The target is the ribosomal protein S18 acetylase RimI-like enzyme from Herbiconiux.

Target sequence: MPEIALRPFDPARAGDRAAVLEICVRTGDAGRDASGLHPDLRVLTDRWATPYLDLEPALAVLATVGDEVVGYVLGTADTVRFAERFAAHPSSLTPLERRKHAGRLLIVEAADLPAHLHIDLLPAAQGRGAGRALIEAFVAALPAGTAGVHLGVDAANTGAQAFYPRVGFRELRRDADGVLFGRMLG

Starting nanobody, numbered sequentially along its chain: QVQLQESGGGLVQPGSSLRLSCAASGFDFSLYNMHWVRQAPGKGPEWVSSIGAGGNFTNYATSVKGRFSISRDNPSKTLYLQMNSLRPEDSAVYYCARYKSSFPVKGSEDLGYRGQGTQVTVSS

Structure prediction before any mutation:
Amino acid sequence: MPEIALRPFDPARAGDRAAVLEICVRTGDAGRDASGLHPDLRVLTDRWATPYLDLEPALAVLATVGDEVVGYVLGTADTVRFAERFAAHPSSLTPLERRKHAGRLLIVEAADLPAHLHIDLLPAAQGRGAGRALIEAFVAALPAGTAGVHLGVDAANTGAQAFYPRVGFRELRRDADGVLFGRMLG
Amino acid sequence: QVQLQESGGGLVQPGSSLRLSCAASGFDFSLYNMHWVRQAPGKGPEWVSSIGAGGNFTNYATSVKGRFSISRDNPSKTLYLQMNSLRPEDSAVYYCARYKSSFPVKGSEDLGYRGQGTQVTVSS
Repeated sequence: MPEIALRPFDPARAGDRAAVLEICVRTGDAGRDASGLHPDLRVLTDRWATPYLDLEPALAVLATVGDEVVGYVLGTADTVRFAERFAAHPSSLTPLERRKHAGRLLIVEAADLPAHLHIDLLPAAQGRGAGRALIEAFVAALPAGTAGVHLGVDAANTGAQAFYPRVGFRELRRDADGVLFGRMLG
Repeated sequence: QVQLQESGGGLVQPGSSLRLSCAASGFDFSLYNMHWVRQAPGKGPEWVSSIGAGGNFTNYATSVKGRFSISRDNPSKTLYLQMNSLRPEDSAVYYCARYKSSFPVKGSEDLGYRGQGTQVTVSS
């Protein structure tokens, strides 16, 4: 039975980037994606994956089964600074779209919980401890003294909502579309 | 029920000023980034300005930067847009808006709520 292993994202390995973007798309929609559909799919990955791989590659960690990437964690240690860099970072997004998304990242909790992360796992990798391992690898990669980390979860994703409290996150607030979790570090 | 109600529009001459207001209810206003969007006849919606939930940032479309100023008063749950040096191309229905969620959730990029709008007409 192949075990799930963790390794750093390698920005020089084109296969690593492609795998992260594929998983981002496959986990970003409740239904099937049209992998390879030009602009609509890139508006997803250019918000939720690519900028983290480009600007914060040292925080990206992959989960693998053999040579196959089955999940990842990515994020930033400093949401405020990341938002500024995101807005300036060329992508398929227009400058206006980048500024709008950068503003969305600047939630009030970022002052006390400066880091944020995204984790995505293919279904076959779920329920095997990979999510906990990815979070701990991300936290270990953060600069010493990073005060905390936050993330948002879709309101319909009840599995993720049940998962994060078990790995030391607490619910900070909830609205109709999502739940915001945070974890103090330190 | 999320409710947003714009007011303060009108018919003015070029170079005039107007101040738009947006009264919010049915949600915790202090947690949401707020936006102004406008729509001229025959055109699609155009983003105008945004302000962070705590007033911690403001952003403007290039076409209005330096002339418009967004602000908010969280205790009164009111969003404002001060529009100075108005031009005929600023004529539009102005809407205040917010996203469905007060924090980023993967795959959610649409402004989910806006009001009925207030008409601004700038003509000589």

All structures and binding effects described here are computed predictions; none is measured.

Is the mutant with proline in place of the binder's Lys106 predicted to lose affinity? Yes, and the starting design remains the reference, the best so far. In CDR3, the lysine forms a salt bridge with target Asp120 and hydrogen bonds to Thr27 and the Cys24 backbone. Proline only rests against target Trp48, so the missing polar contacts may explain the loss in this setting.

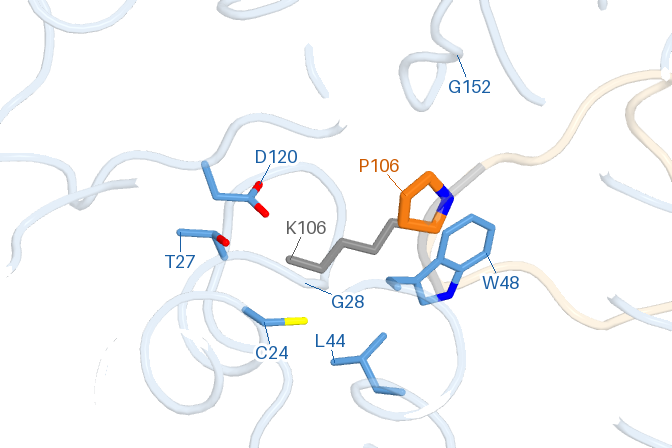
Proline (orange) in place of Lys106 (gray), with target residues in blue, including Cys24, Thr27, Trp48 and Asp120. In every panel, a dashed line is a polar contact in that particular model; the description keeps to bonds found in a majority of the models.

Does aspartate in place of the binder's Glu109 make a stronger or weaker binder than the reference? Weaker, by prediction. This CDR3 glutamate pairs with target Arg47 and Arg104. Aspartate keeps the Arg47 salt bridge and adds a hydrogen bond to target Trp48, but seems too short to reach Arg104.

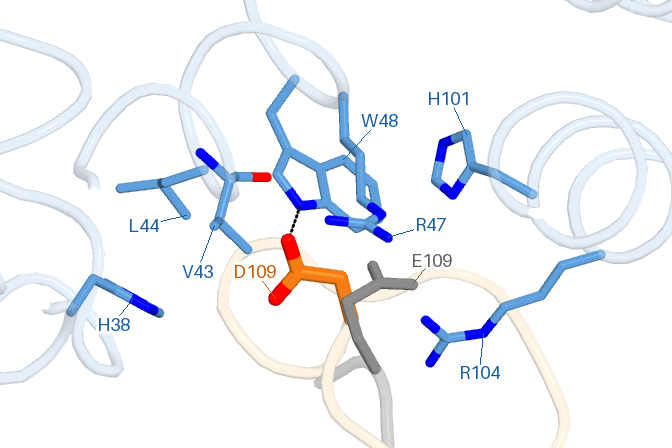
Aspartate in place of Glu109, near target Arg47, Trp48 and Arg104.

True or false: glutamine in place of the binder's Glu109 strengthens binding? False; predicted binding weakens. Glutamine still lies against target Arg47, but the salt bridges to Arg47 and Arg104 vanish. Glutamate's length without its charge appears insufficient.

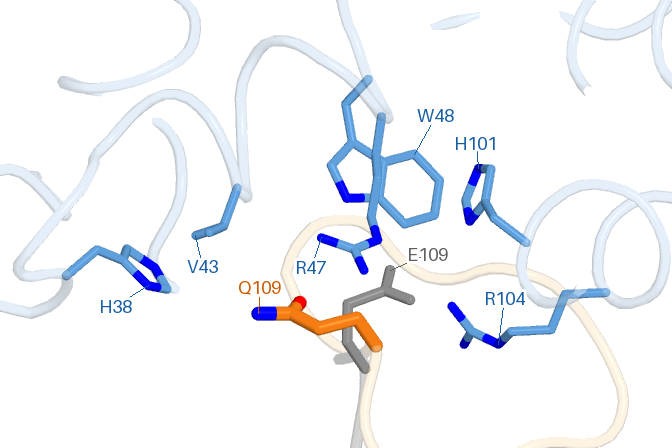
Glutamine in place of Glu109, near target Arg47, Trp48 and Arg104.

Weaker or stronger: the binder with isoleucine in place of Phe57? Far weaker, as modelled. The CDR2 ring lies against target Gly103 and Leu106, and the mutant has no reliable bound structure. Glycine leaves the helix backbone exposed, which a flat ring may cover better than a branched side chain.

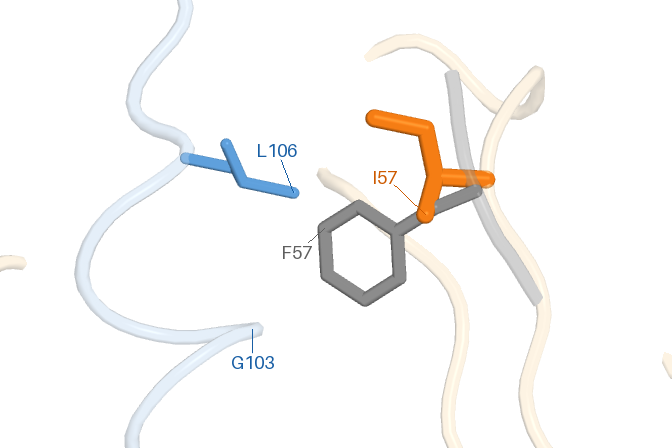
Isoleucine in place of Phe57, overlaid on the reference pose beside target Gly103 and Leu106.

Does the binder gain or lose affinity with serine in place of Phe57? It loses a great deal of predicted affinity. Again no dependable placement emerges. Small, polar serine presumably cannot replace the ring's broad contact with target Gly103 and Leu106.

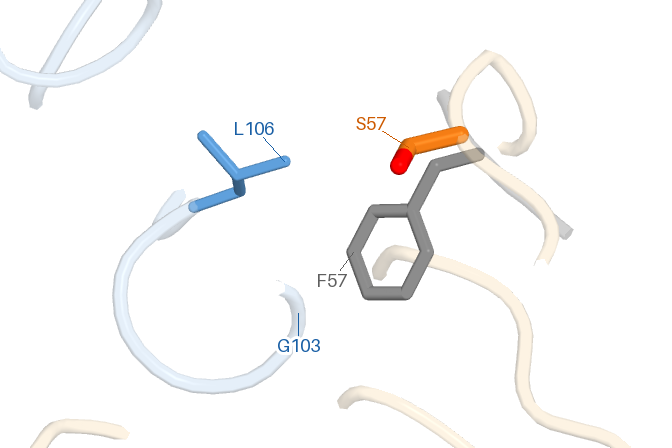
Serine in place of Phe57, beside target Gly103 and Leu106.

What does lysine in place of the binder's Tyr32 do to affinity? It sharply reduces it, by prediction. This CDR1 tyrosine only grazes target Asp175, and although lysine might seem a natural partner for an aspartate, the mutant cannot be placed with confidence. The contacts do not explain so large a loss.

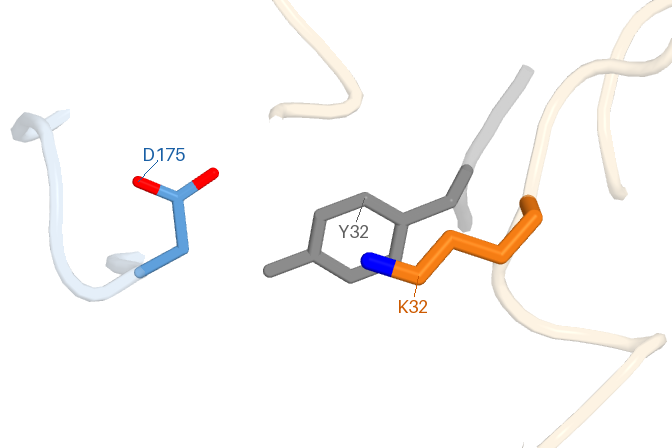
Lysine in place of Tyr32, near target Asp175.

Does the mutant with tyrosine in place of the binder's Ser101 lose affinity? No, predicted affinity is roughly preserved, and the reference stands. The CDR3 serine's hydrogen bond to target Asp175 gives way to one with Asp154, plus packing against Asp177 and Gly178. Gains and losses may cancel, since elsewhere binder Arg98 pairs with target Asp177 while binder Phe57 leaves target Leu106.

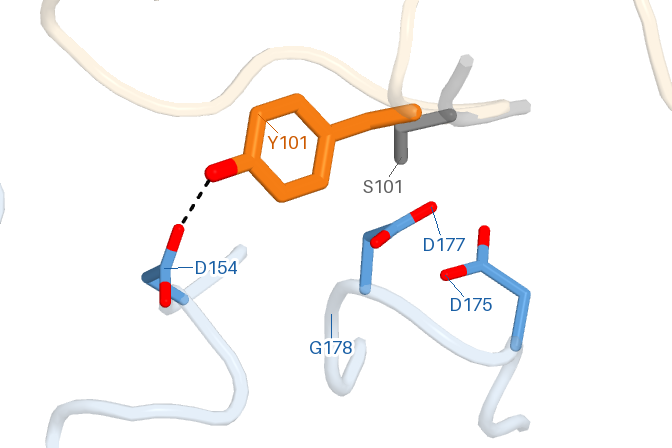
Tyrosine in place of Ser101, with target Asp154, Asp175, Asp177 and Gly178.

Is the binder with glutamine in place of Tyr99 stronger or weaker than the reference? Neither; it is predicted to be about on par, and the change is not kept. Both side chains lean on target Arg104, suggesting that this CDR3 contact does not require a ring.

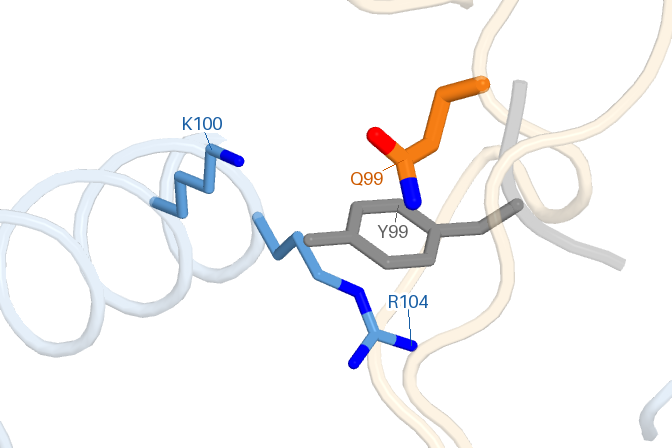
Glutamine in place of Tyr99, beside target Lys100 and Arg104.

True or false: tryptophan in place of the binder's Pro104 strengthens binding? False; modelled binding gets weaker. Tryptophan retains proline's contacts with target Trp48, Arg104 and Leu105 and reaches further, to residues including His118 and His150. However, binder Leu31 loses target Arg173, and binder Phe57 loses target Gly103. The added bulk may shift the nanobody, or CDR3 may need proline's rigidity.

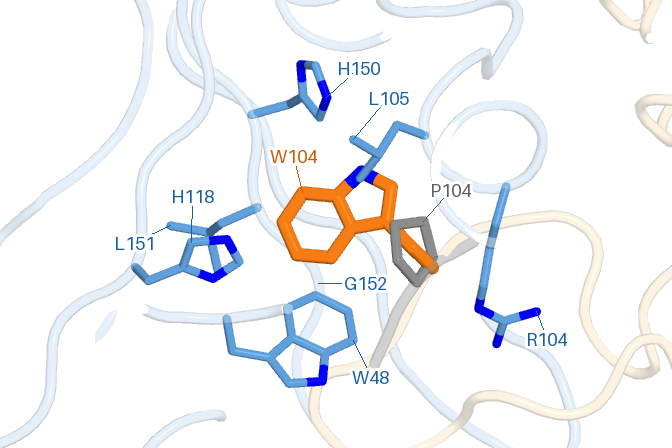
Tryptophan in place of Pro104, with target residues including Trp48, Arg104, Leu105, His118 and His150.

Weaker or stronger: the binder with glutamine in place of Ser102? Much weaker, by prediction. This CDR3 serine hydrogen bonds to target Arg173 and, through its backbone, to Asp175. Glutamine yields no trustworthy complex, perhaps because a longer side chain cannot fit so close to the target strand.

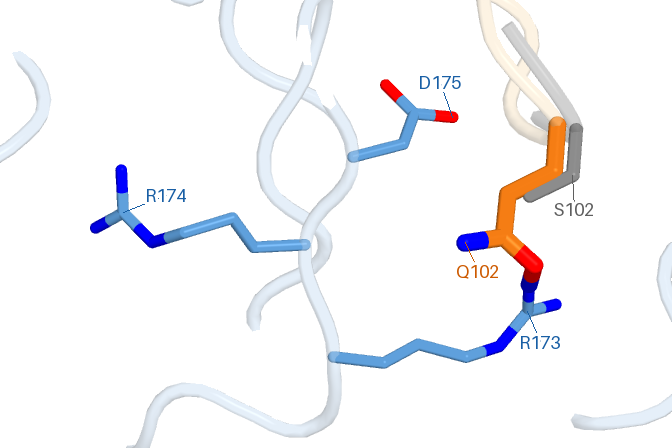
Glutamine in place of Ser102, beside target Arg173, Arg174 and Asp175.

Does the binder gain or lose affinity with valine in place of Phe103? It gains predicted affinity and becomes the reference. Valine keeps the CDR3 contacts with target Gly178, Val179 and Leu180, giving up Ile107, Gly152, Arg173 and Asp175. Meanwhile binder Tyr32 gains a hydrogen bond to target Asp175, and binder Asn59 and Ser101 meet target Arg99 and Asp177, respectively. The smaller hydrophobic side chain may let the surrounding interface settle better.

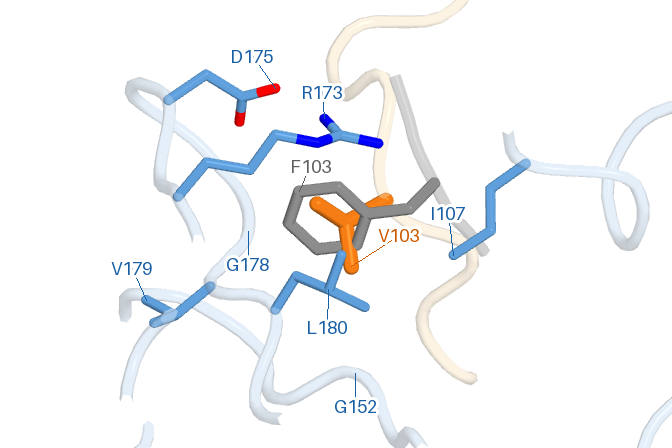
Valine in place of Phe103, with target residues including Ile107, Gly178, Val179 and Leu180.

With Val103 now present, does the binder lose affinity with proline in place of Lys106? No, it gains predicted affinity, and this mutant becomes the reference. Lysine's polar links to target Cys24, Thr27 and Asp120 disappear, while proline holds the nonpolar contacts with Leu44 and Trp48. Binder Ser108 gains a hydrogen bond to target Arg104, and binder Glu109 releases target Arg47. The same change is unfavorable alongside Phe103, so valine perhaps alters how the loop sits.

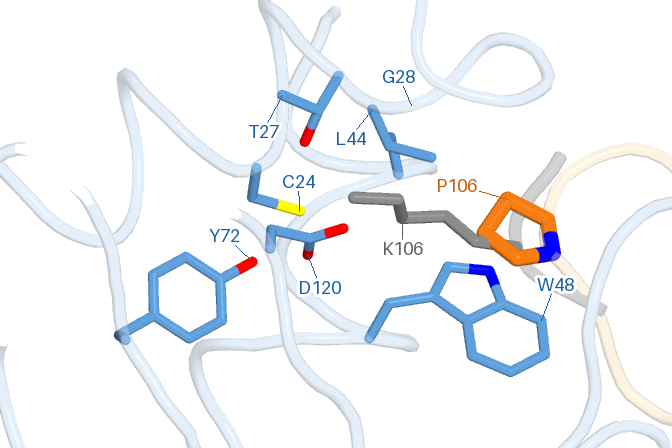
Proline in place of Lys106, with target residues including Cys24, Thr27, Leu44, Trp48 and Asp120.

Is the binder with phenylalanine in place of Val105 stronger or weaker than the reference? Weaker, as computed. This CDR3 valine fits against the target strand at Gly152, Val153 and Asp154. The ring gives up Gly152 and extends to Asp177 and Gly178, suggesting it is too large for valine's place.

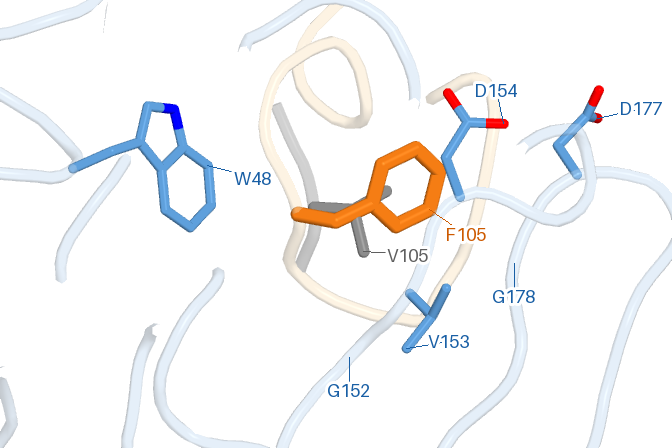
Phenylalanine in place of Val105, near target Gly152, Val153, Asp154, Asp177 and Gly178.

True or false: arginine in place of the binder's Ser102 strengthens binding? False; predicted binding falls steeply. Serine hydrogen bonds to target Arg173 and Asp175, whereas the mutant finds no convincing bound arrangement. As with glutamine, size is a likely cause, possibly compounded here by repulsion from Arg173.

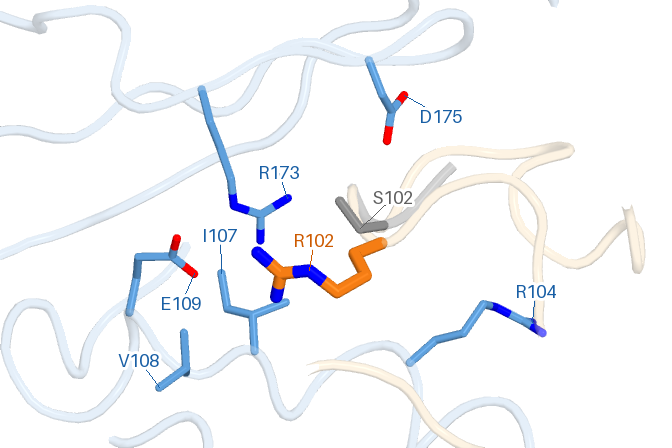
Arginine in place of Ser102, with target residues including Ile107, Arg173 and Asp175.

Weaker or stronger: the binder with tryptophan in place of Val105? Weaker, by prediction. Tryptophan keeps valine's partners, adds target Asp177 and Gly178, and hydrogen bonds to Asp154, but binder Pro104 parts from target Trp48. Both aromatic changes suggest that bulk here costs more than the extra contacts return.

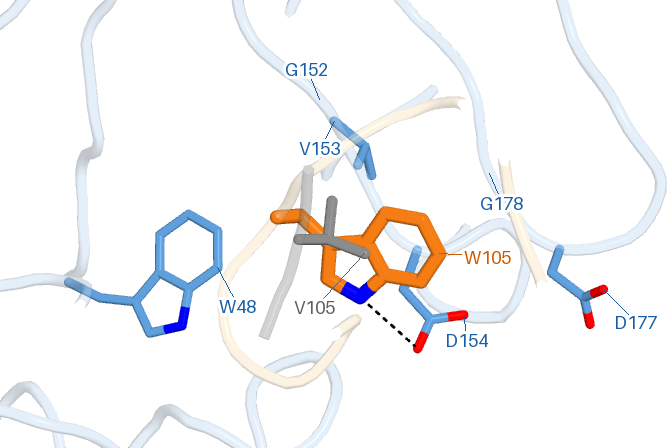
Tryptophan in place of Val105, with target residues including Trp48, Asp154, Asp177 and Gly178.

Does the binder gain or lose affinity with valine in place of Ala53? It gains predicted affinity and becomes the reference. In CDR2, alanine scarcely reaches target Val108, while valine nestles against it. Binder Leu31 also meets Val108, binder Phe57 reaches target Ala102, and binder Asn59 hydrogen bonds to target Arg99. Filling a small hydrophobic gap plausibly accounts for the gain.

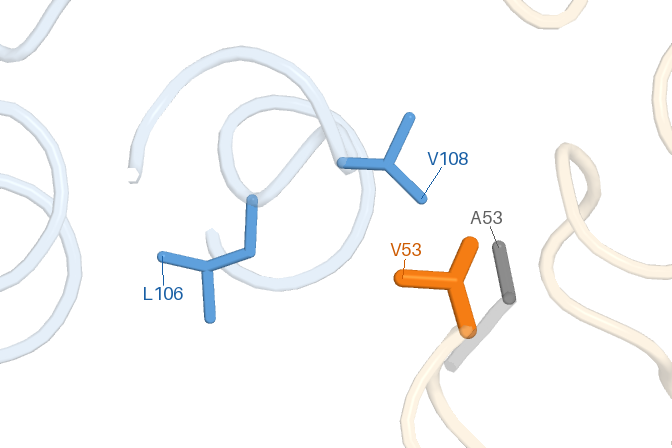
Valine in place of Ala53, beside target Leu106 and Val108.

What does tryptophan in place of the binder's Val53 do to affinity? It lowers it, as modelled. Tryptophan still touches target Val108 and adds Ile107 and a hydrogen bond to the Leu106 backbone. Yet binder Phe57 loses target Ala102, and binder Ser102 loses a hydrogen bond to target Asp175, so the large ring may displace other parts of the interface.

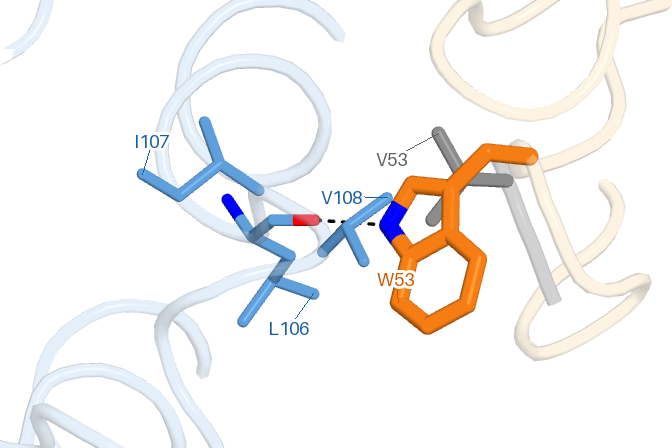
Tryptophan in place of Val53, beside target Leu106, Ile107 and Val108.

Does the mutant with serine in place of the binder's Glu109 lose affinity? Yes, predicted affinity is lost. In this reference, glutamate forms a salt bridge with target Arg104, which serine merely brushes. Aspartate and glutamine forfeit the same bridge, making it the likely common cause.

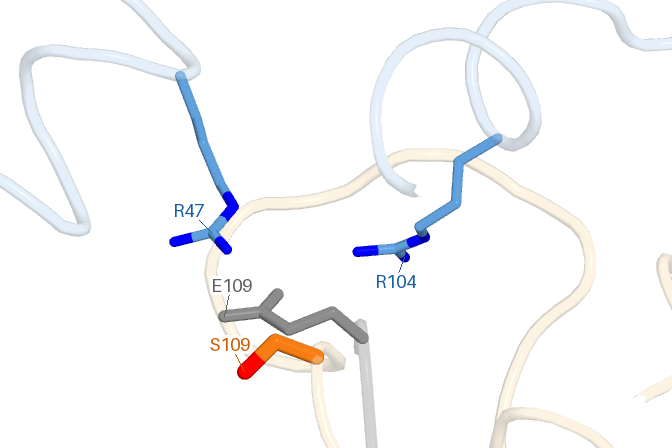
Serine in place of Glu109, near target Arg47 and Arg104.

The best design overall carries valine in place of Ala53, valine in place of Phe103 and proline in place of Lys106. It is predicted to bind far better than the start, with a confidently modelled interface.

Final sequence: QVQLQESGGGLVQPGSSLRLSCAASGFDFSLYNMHWVRQAPGKGPEWVSSIGVGGNFTNYATSVKGRFSISRDNPSKTLYLQMNSLRPEDSAVYYCARYKSSVPVPGSEDLGYRGQGTQVTVSS

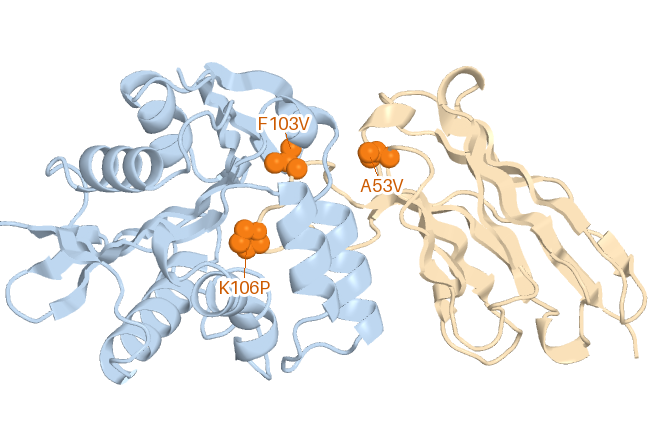
The whole final complex, with the target pale blue, the binder pale orange and the side chains that differ from the start as orange spheres.

Against this target, the predictions favor a binder with compact side chains through the middle of CDR3. Small, polar Ser102 hydrogen bonds to target Arg173 and Asp175. Binder Val103 and Val105 supply modest hydrophobic surfaces for the target strands around Val179 and Val153. Binder Pro104 rests on target Trp48, as does Pro106, which is favored only once Val103 is present. Binder Glu109 appears to need both its length and its charge to pair with target Arg104.

In CDR2, the predictions favor aromatic Phe57 over target Gly103 and a medium-sized hydrophobic residue at binder position 53 against target Val108. Binder positions 99 and 101 tolerate the changes tried. The things to avoid in the binder are large rings at 53, 104 and 105, long side chains at 102, lysine at 32, and loss of the ring at 57 or the glutamate at 109.